Biochemist: The target is a Pseudomonas antitoxin Xre/MbcA/ParS toxin-binding domain-containing protein, with this sequence: MEPTRIKAWCEQSIFSTHALIHVISISTLHRRLARGQRLTLGESDRLFRLAHVTAMAEAVFGSKQKARCWLCKPKLRFAGTPPIALLSTYLGTRLIEELLIEYADRLAF

The starting nanobody, numbered sequentially like the target, is: QVQLVESGGGLVQAGGSLRLSCAASRRILRFFDFAWFRQAPGKEREFVAKINANDGSTTYGDSVKGRFTISRDKGKNTVYLQMDSLKPEDTAVYYCAAGFNYYGPLTEGNANYWGQGTQVTVSS

Structure prediction before any mutation:
Amino acid sequence: MEPTRIKAWCEQSIFSTHALIHVISISTLHRRLARGQRLTLGESDRLFRLAHVTAMAEAVFGSKQKARCWLCKPKLRFAGTPPIALLSTYLGTRLIEELLIEYADRLAF
Amino acid sequence: QVQLVESGGGLVQAGGSLRLSCAASRRILRFFDFAWFRQAPGKEREFVAKINANDGSTTYGDSVKGRFTISRDKGKNTVYLQMDSLKPEDTAVYYCAAGFNYYGPLTEGNANYWGQGTQVTVSS
Repeated sequence: MEPTRIKAWCEQSIFSTHALIHVISISTLHRRLARGQRLTLGESDRLFRLAHVTAMAEAVFGSKQKARCWLCKPKLRFAGTPPIALLSTYLGTRLIEELLIEYADRLAF
Repeated sequence: QVQLVESGGGLVQAGGSLRLSCAASRRILRFFDFAWFRQAPGKEREFVAKINANDGSTTYGDSVKGRFTISRDKGKNTVYLQMDSLKPEDTAVYYCAAGFNYYGPLTEGNANYWGQGTQVTVSS
């Protein structure tokens, strides 16, 4: 991800710095910007996973604000872990995607 | 786990019409853009039509614009391609595809799911 897109993403993010620690640390993000560096493949992949899952949650819950709240709120089904923290791994991301598809399957039209 | 199944292909005379269907096994129409691609023997796969997940807006390839219509029915979890004024050059295997549009428009290279395809043959 190019440095100018990194800056734009930061300005448009609906997530707090604390919520993002599982996807990319803010110190790393600022260092990439200060040095004009691209994101690594791993950093880019985690941000793309967040964007994808956020869009899915928005489609299920009806707004970006509701999607953010859902992604950041601890869930008993995840032993008190918020869904956004599971996005640090591929398997965690697959669990969140399947849960959102389950919710969509239950929606009456 | 997600499967896309195309149907409605077959043999039709030039000037005729067909309607293709793409049924998804899970309720995913609100998450992904859906598109139709086609591949004639010996040719590269070609974009035909796309419908946007968010607002339902549509886009068409130049060779089919004005003749083909993509639509969807979220209740039936199905995407359609209405093909009118068919020509022999429309003969191809038609593929349904679904993809997340974060990386830009849905293309052959970025689709998440593909159907197995349905044959359309247009005789002169």

Structural biologist: Every structure and binding call here comes from prediction, not measurement.

Biochemist: Would R26->K with F100->D hurt the binder's predicted grip on the target?

Structural biologist: Yes, it is predicted to weaken binding. In CDR1, R26 forms salt bridges with the target's E98 and D105 and rests against I101. In CDR3, F100 lies against the target's A51 and H52. The candidate has no reliable placement. Lysine may bridge two carboxylates less well, or aspartate may be costly to bury, but the effects can't be separated.

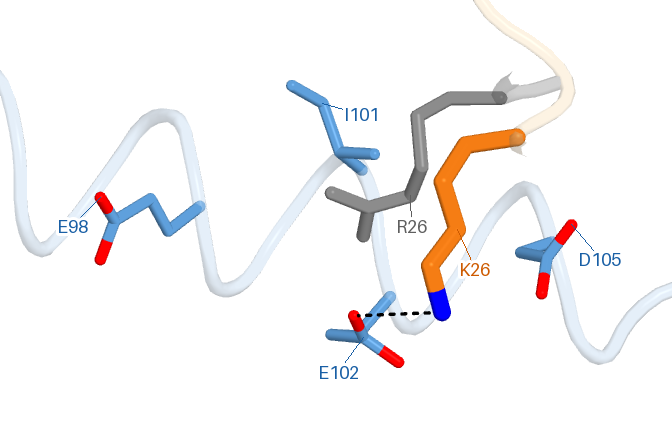
R26->K near target E98, I101 and D105, with the old side chain gray, the new one orange and target residues blue. Each close-up shows one of several predicted models, with close polar atoms joined by dashes; the text goes by what most predictions agree on, which may be fewer bonds.

Biochemist: Tell me whether R27->N with F100->Q leaves predicted binding better or worse than the starting design's.

Structural biologist: Better, and both mutations carry forward. Like the arginine, N27 in CDR1 touches the target's A104 and D105 and keeps a backbone hydrogen bond to D105, but it adds a hydrogen bond to A104's backbone. Q100 keeps target H52 and gives up A51. The added bond may help, though neither mutation can claim the credit alone.

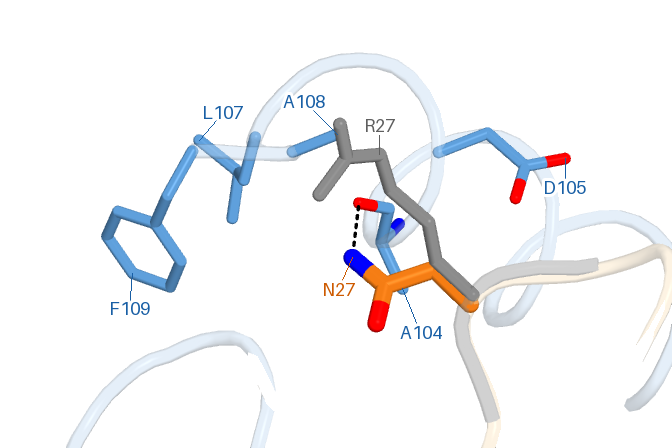
R27->N beside target A104 and D105.

Biochemist: True or false: N27->M with F31->Y makes a weaker predicted binder than the best design so far.

Structural biologist: True, much weaker, with no dependable pose. Methionine lacks N27's hydrogen-bonding amide. F31, also in CDR1, sits on a hydrophobic patch formed by the target's M56, A59, V60, I101 and A104, where a tyrosine hydroxyl might find no partner. Either could be responsible.

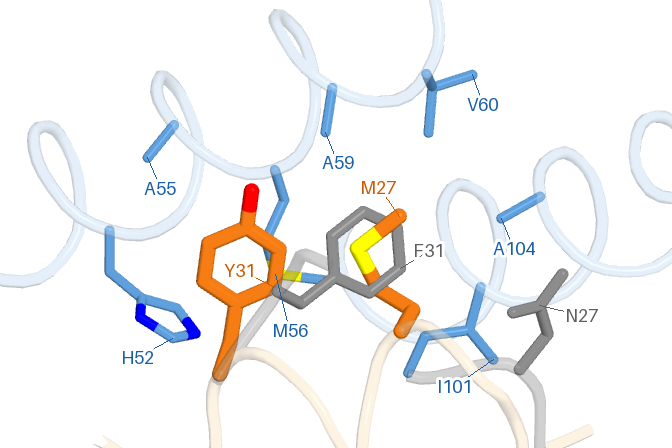
F31->Y and N27->M near target M56, A59, V60, I101 and A104.

Biochemist: Could F31->W with Y103->L cost some predicted grip?

Structural biologist: Yes, the modelled grip loosens greatly, and the complex becomes uncertain. Tryptophan may be too bulky for F31's patch, while leucine removes the CDR3 ring that lies against the target's F48. I can't say which matters more.

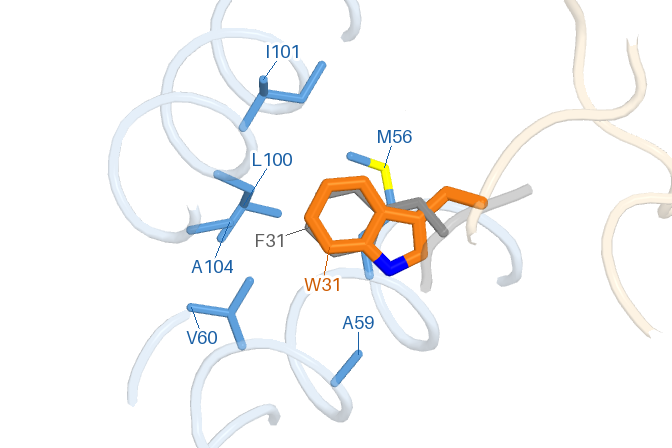
F31->W among target M56, V60, L100 and I101.

Biochemist: Should N27->S with F32->P go into affinity maturation?

Structural biologist: No, the pair is predicted to undermine binding severely, leaving no convincing pose. Serine may be too short to reach the target's A104 backbone as N27 does. Proline removes the ring that F32 sets against target H52 and could also distort CDR1.

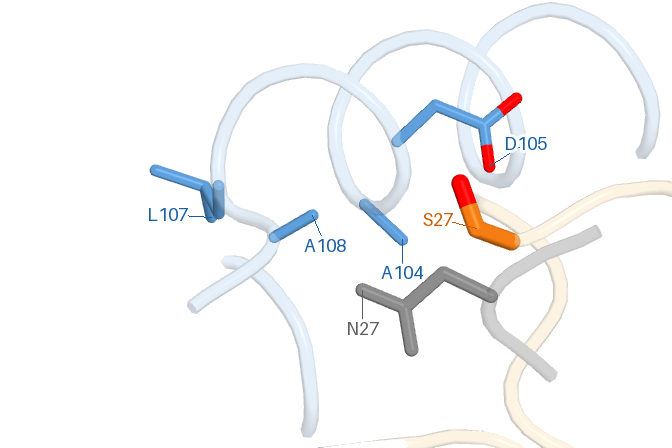
N27->S overlaid on the earlier design's pose, near target A104 and D105.

Biochemist: Does N112->T make the modelled binder stickier?

Structural biologist: No, it is predicted to be about equally sticky, so N112 stays. This CDR3 asparagine has no consistent contact with the target, and threonine only grazes the target's R94. There seems little to gain or lose by the exchange.

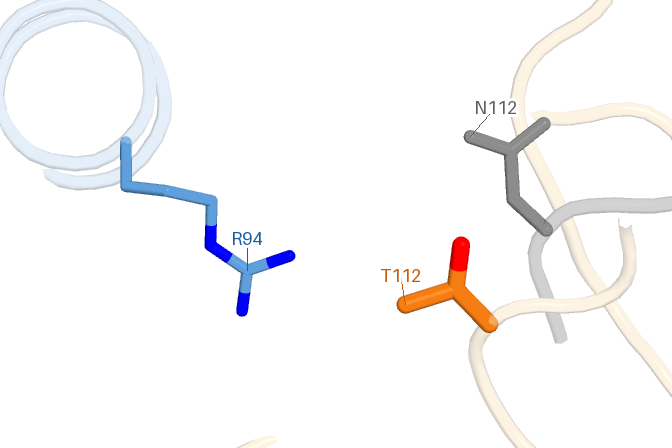
N112->T near target R94.

Biochemist: Would R30->W hurt the predicted grip?

Structural biologist: Yes, binding is expected to weaken. R30 in CDR1 leans on the target's A59 and F109, and with tryptophan no clear pose emerges. Those neighbours are hydrophobic, but a rigid double ring may fit less easily than a flexible arginine.

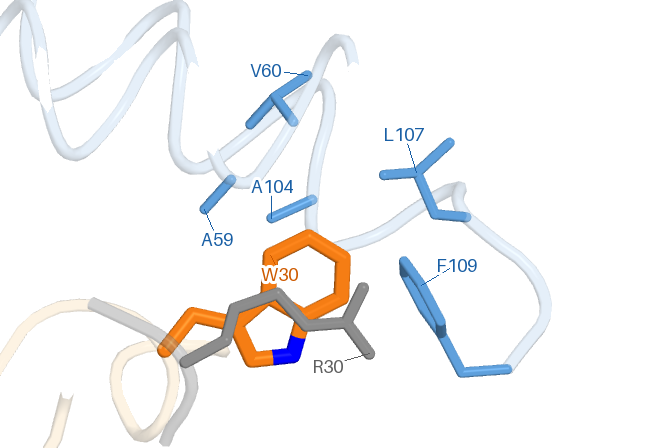
R30->W near target A59 and F109.

Biochemist: Tell me whether N27->I leaves predicted binding better or worse than the best design so far.

Structural biologist: Far worse, with no trustworthy placement. This time position 27 changes alone. Isoleucine's side chain cannot hydrogen-bond to the target's A104 backbone, and its branching may crowd the backbone bond to D105. Since arginine is tolerated in the starting design, I suspect shape matters as well as the missing amide.

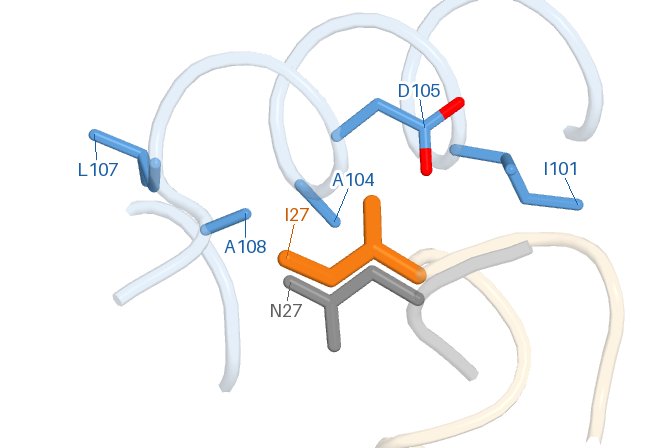
N27->I overlaid on the earlier design's pose, beside target A104 and D105.

Biochemist: True or false: F32->Y makes a weaker predicted binder.

Structural biologist: False, it is predicted to bind more strongly and becomes the best design so far. Both rings lie against the target's H52, so the contacts don't explain the gain. Tyrosine does preserve aromatic packing while adding a hydroxyl, which may suit a partly polar site.

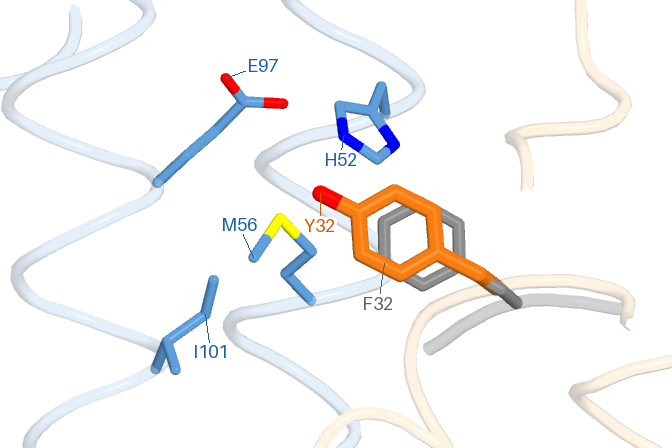
F32->Y with target H52, M56, E97 and I101.

Biochemist: Could R26->Y with Y32->F cost some predicted grip?

Structural biologist: Yes, the computed grip loosens sharply, and no firm pose remains. Y32->F undoes the last gain, but earlier designs with F32 still settle against target H52. That points toward R26->Y, which removes the positive charge pairing with target E98 and D105, although this candidate doesn't isolate it.

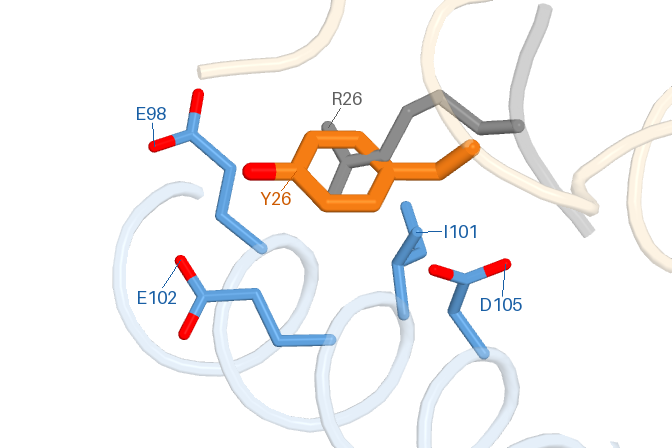
R26->Y near target E98, I101 and D105.

Biochemist: Should F31->L go into affinity maturation?

Structural biologist: Yes, it is predicted to boost binding, and it carries forward. F31 touches the target's M56, A59, V60, L100, I101 and A104, whereas leucine keeps only M56 and I101. Elsewhere, the binder's Y32 gains contact with M56, and in CDR3, N112 and Y113 gain hydrogen bonds to target E97 and R94, respectively. N27 loses its packing against D105. My inference is that a smaller hydrophobic side chain lets both loops settle more favorably.

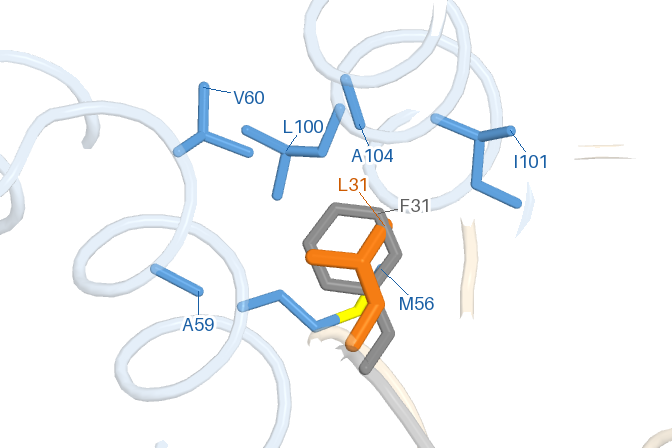
F31->L among target M56, A59, V60, L100, I101 and A104.

Biochemist: Does I28->L make the modelled binder stickier?

Structural biologist: No, it is predicted to be much less sticky. Either side chain touches the target's I101 from CDR1, so the contacts offer no explanation. Isoleucine branches closer to the backbone, which might help hold the loop's shape.

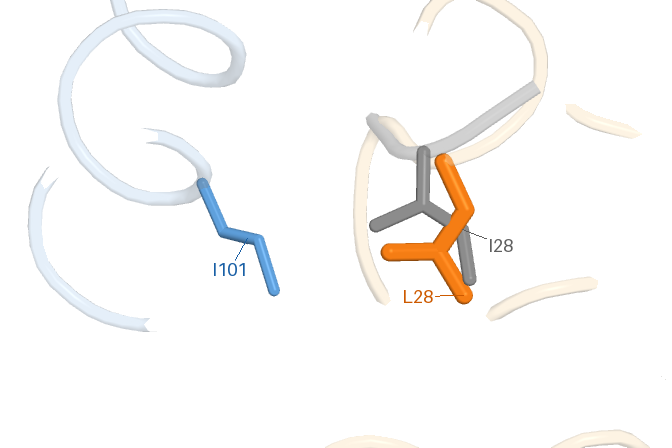
I28->L against target I101.

Biochemist: Would R26->E hurt the predicted grip?

Structural biologist: Yes, it is expected to weaken binding greatly, and the pose becomes unreliable. Glutamate puts a negative charge where arginine pairs with the target's E98 and D105, probably turning attraction into repulsion. With position 26 changed alone, this is the clearest support for those salt bridges.

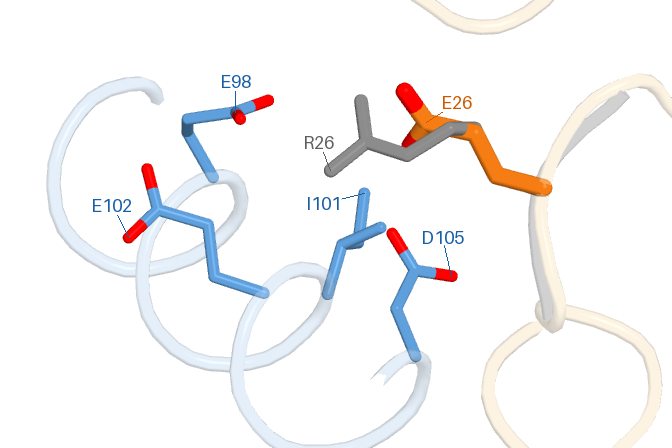
R26->E overlaid on the earlier design's pose, near target E98 and D105.

Biochemist: Tell me whether Y32->Q leaves predicted binding better or worse than the best design so far.

Structural biologist: Much worse, with no credible pose. In the best design so far, Y32 nestles against the target's H52, M56 and I101 and hydrogen-bonds to E97. Glutamine can form hydrogen bonds, but probably can't replace the ring's broad packing surface.

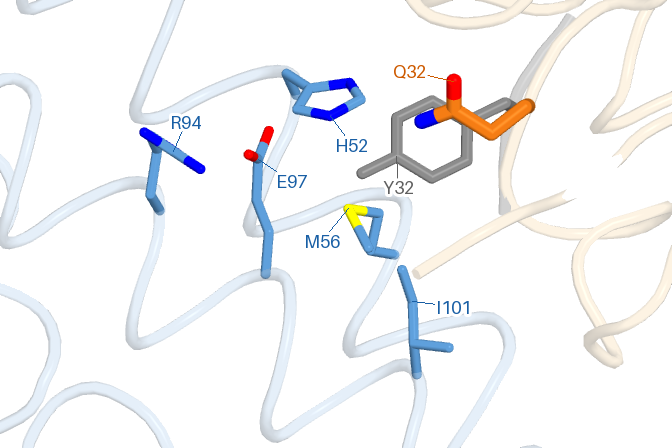
Y32->Q near target H52, M56, E97 and I101.

Biochemist: True or false: Y32->S makes a weaker predicted binder.

Structural biologist: True, far weaker, and its placement is uncertain. Serine keeps a hydroxyl but holds it close to the backbone, probably out of reach of target E97, and leaves the ring's space beside H52, M56 and I101 empty.

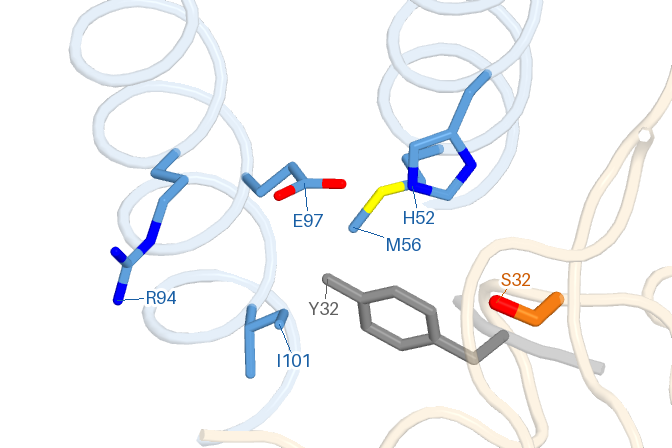
Y32->S near target H52, M56, E97 and I101.

Biochemist: Could Y103->W cost some predicted grip?

Structural biologist: No, the modelled grip stays about as before, so Y103 is kept. Tyrosine rests on the target's R5 and F48, and tryptophan keeps both while reaching M1, W9 and A51. This site seems to have room for a larger ring, but touching more of the target brings no evident benefit.

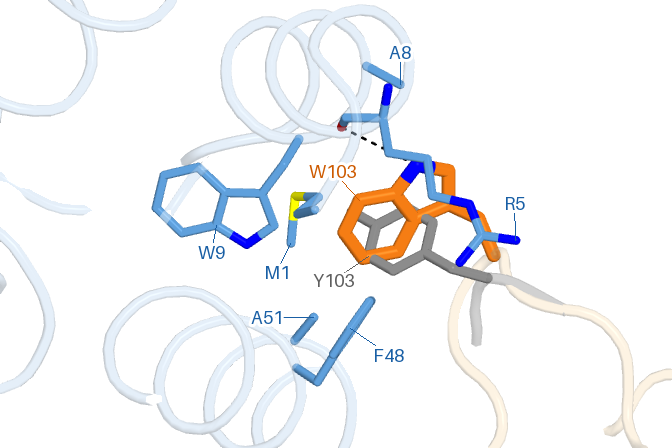
Y103->W with target M1, R5, W9, F48 and A51.

Biochemist: Should Y32->N go into affinity maturation?

Structural biologist: No, it is predicted to undermine binding badly, again without a settled pose. Asparagine has neither the ring to cover target H52, M56 and I101 nor tyrosine's reach toward E97. Together with glutamine and serine, it suggests that polarity alone is not enough here.

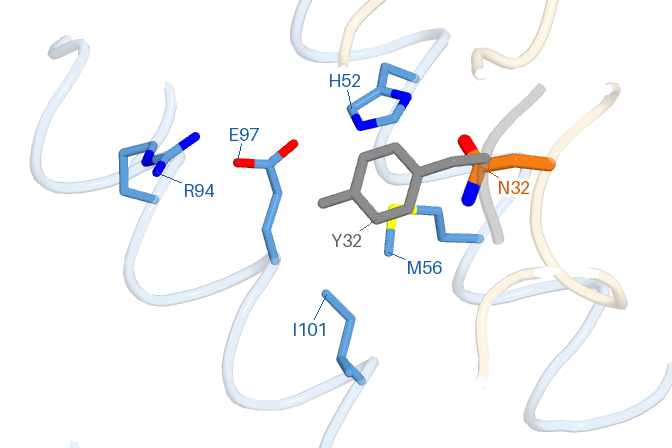
Y32->N near target H52, M56, E97 and I101.

Biochemist: Does L31->Y with N112->K make the modelled binder stickier?

Structural biologist: No, it is predicted to be far less sticky, with no dependable complex. Tyrosine brings bulk and a hydroxyl to L31's hydrophobic site by target M56 and I101. Lysine could in principle pair with target E97, but may be too long to replace N112's hydrogen bond. Both candidates containing Y31 fare poorly, though each has a second mutation.

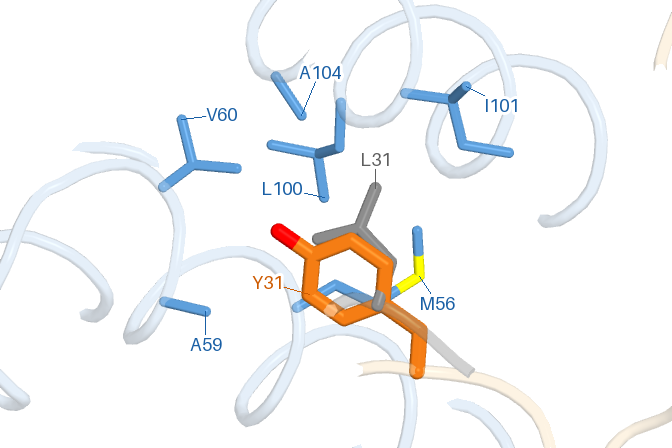
L31->Y among target M56, V60, L100 and I101.

Biochemist: Which design comes out best overall?

Structural biologist: The one carrying R27->N, F31->L, F32->Y and F100->Q. It is predicted to bind far better than the starting design, with moderate confidence in the modelled interface. Its sequence is: QVQLVESGGGLVQAGGSLRLSCAASRNILRLYDFAWFRQAPGKEREFVAKINANDGSTTYGDSVKGRFTISRDKGKNTVYLQMDSLKPEDTAVYYCAAGQNYYGPLTEGNANYWGQGTQVTVSS

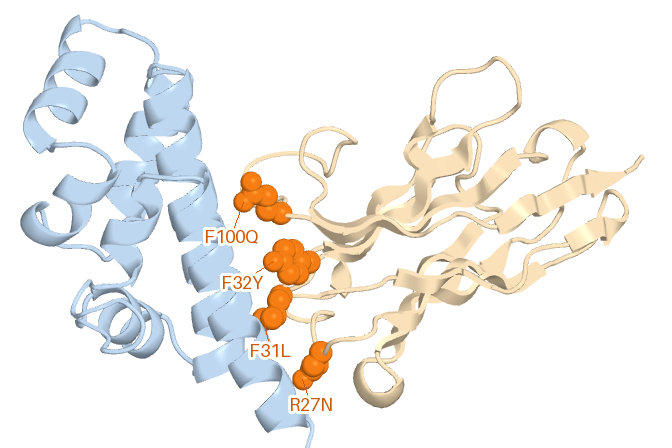
The whole final complex, with the target pale blue, the binder pale orange and the side chains that differ from the start as orange spheres.

Biochemist: What does this target want from a binder?

Structural biologist: The predictions favor a closely fitted CDR1 on a largely helical surface. They favor arginine at binder position 26 for the target's E98 and D105, asparagine at 27 for the backbone at A104 and D105, and isoleucine at 28 against I101. Position 31 does best with a compact hydrophobic leucine on target M56 and I101. Position 32 appears to need an aromatic ring against target H52, preferably tyrosine, which can also reach E97.

In CDR3, the favored design sets Q100 against target H52, Y102 against A51 and A55, and Y103 against R5 and F48, where tryptophan serves about equally. The binder's N112 and Y113 supply hydrogen bonds to target E97 and R94.

The predictions argue against a negative charge at binder position 26, isoleucine at 27, leucine at 28, tryptophan at 30 and non-aromatic polar residues at 32. Larger rings at 31 also look unpromising, though they appear only in paired mutations. Overall, fit and well-placed polar partners seem to matter more than added bulk.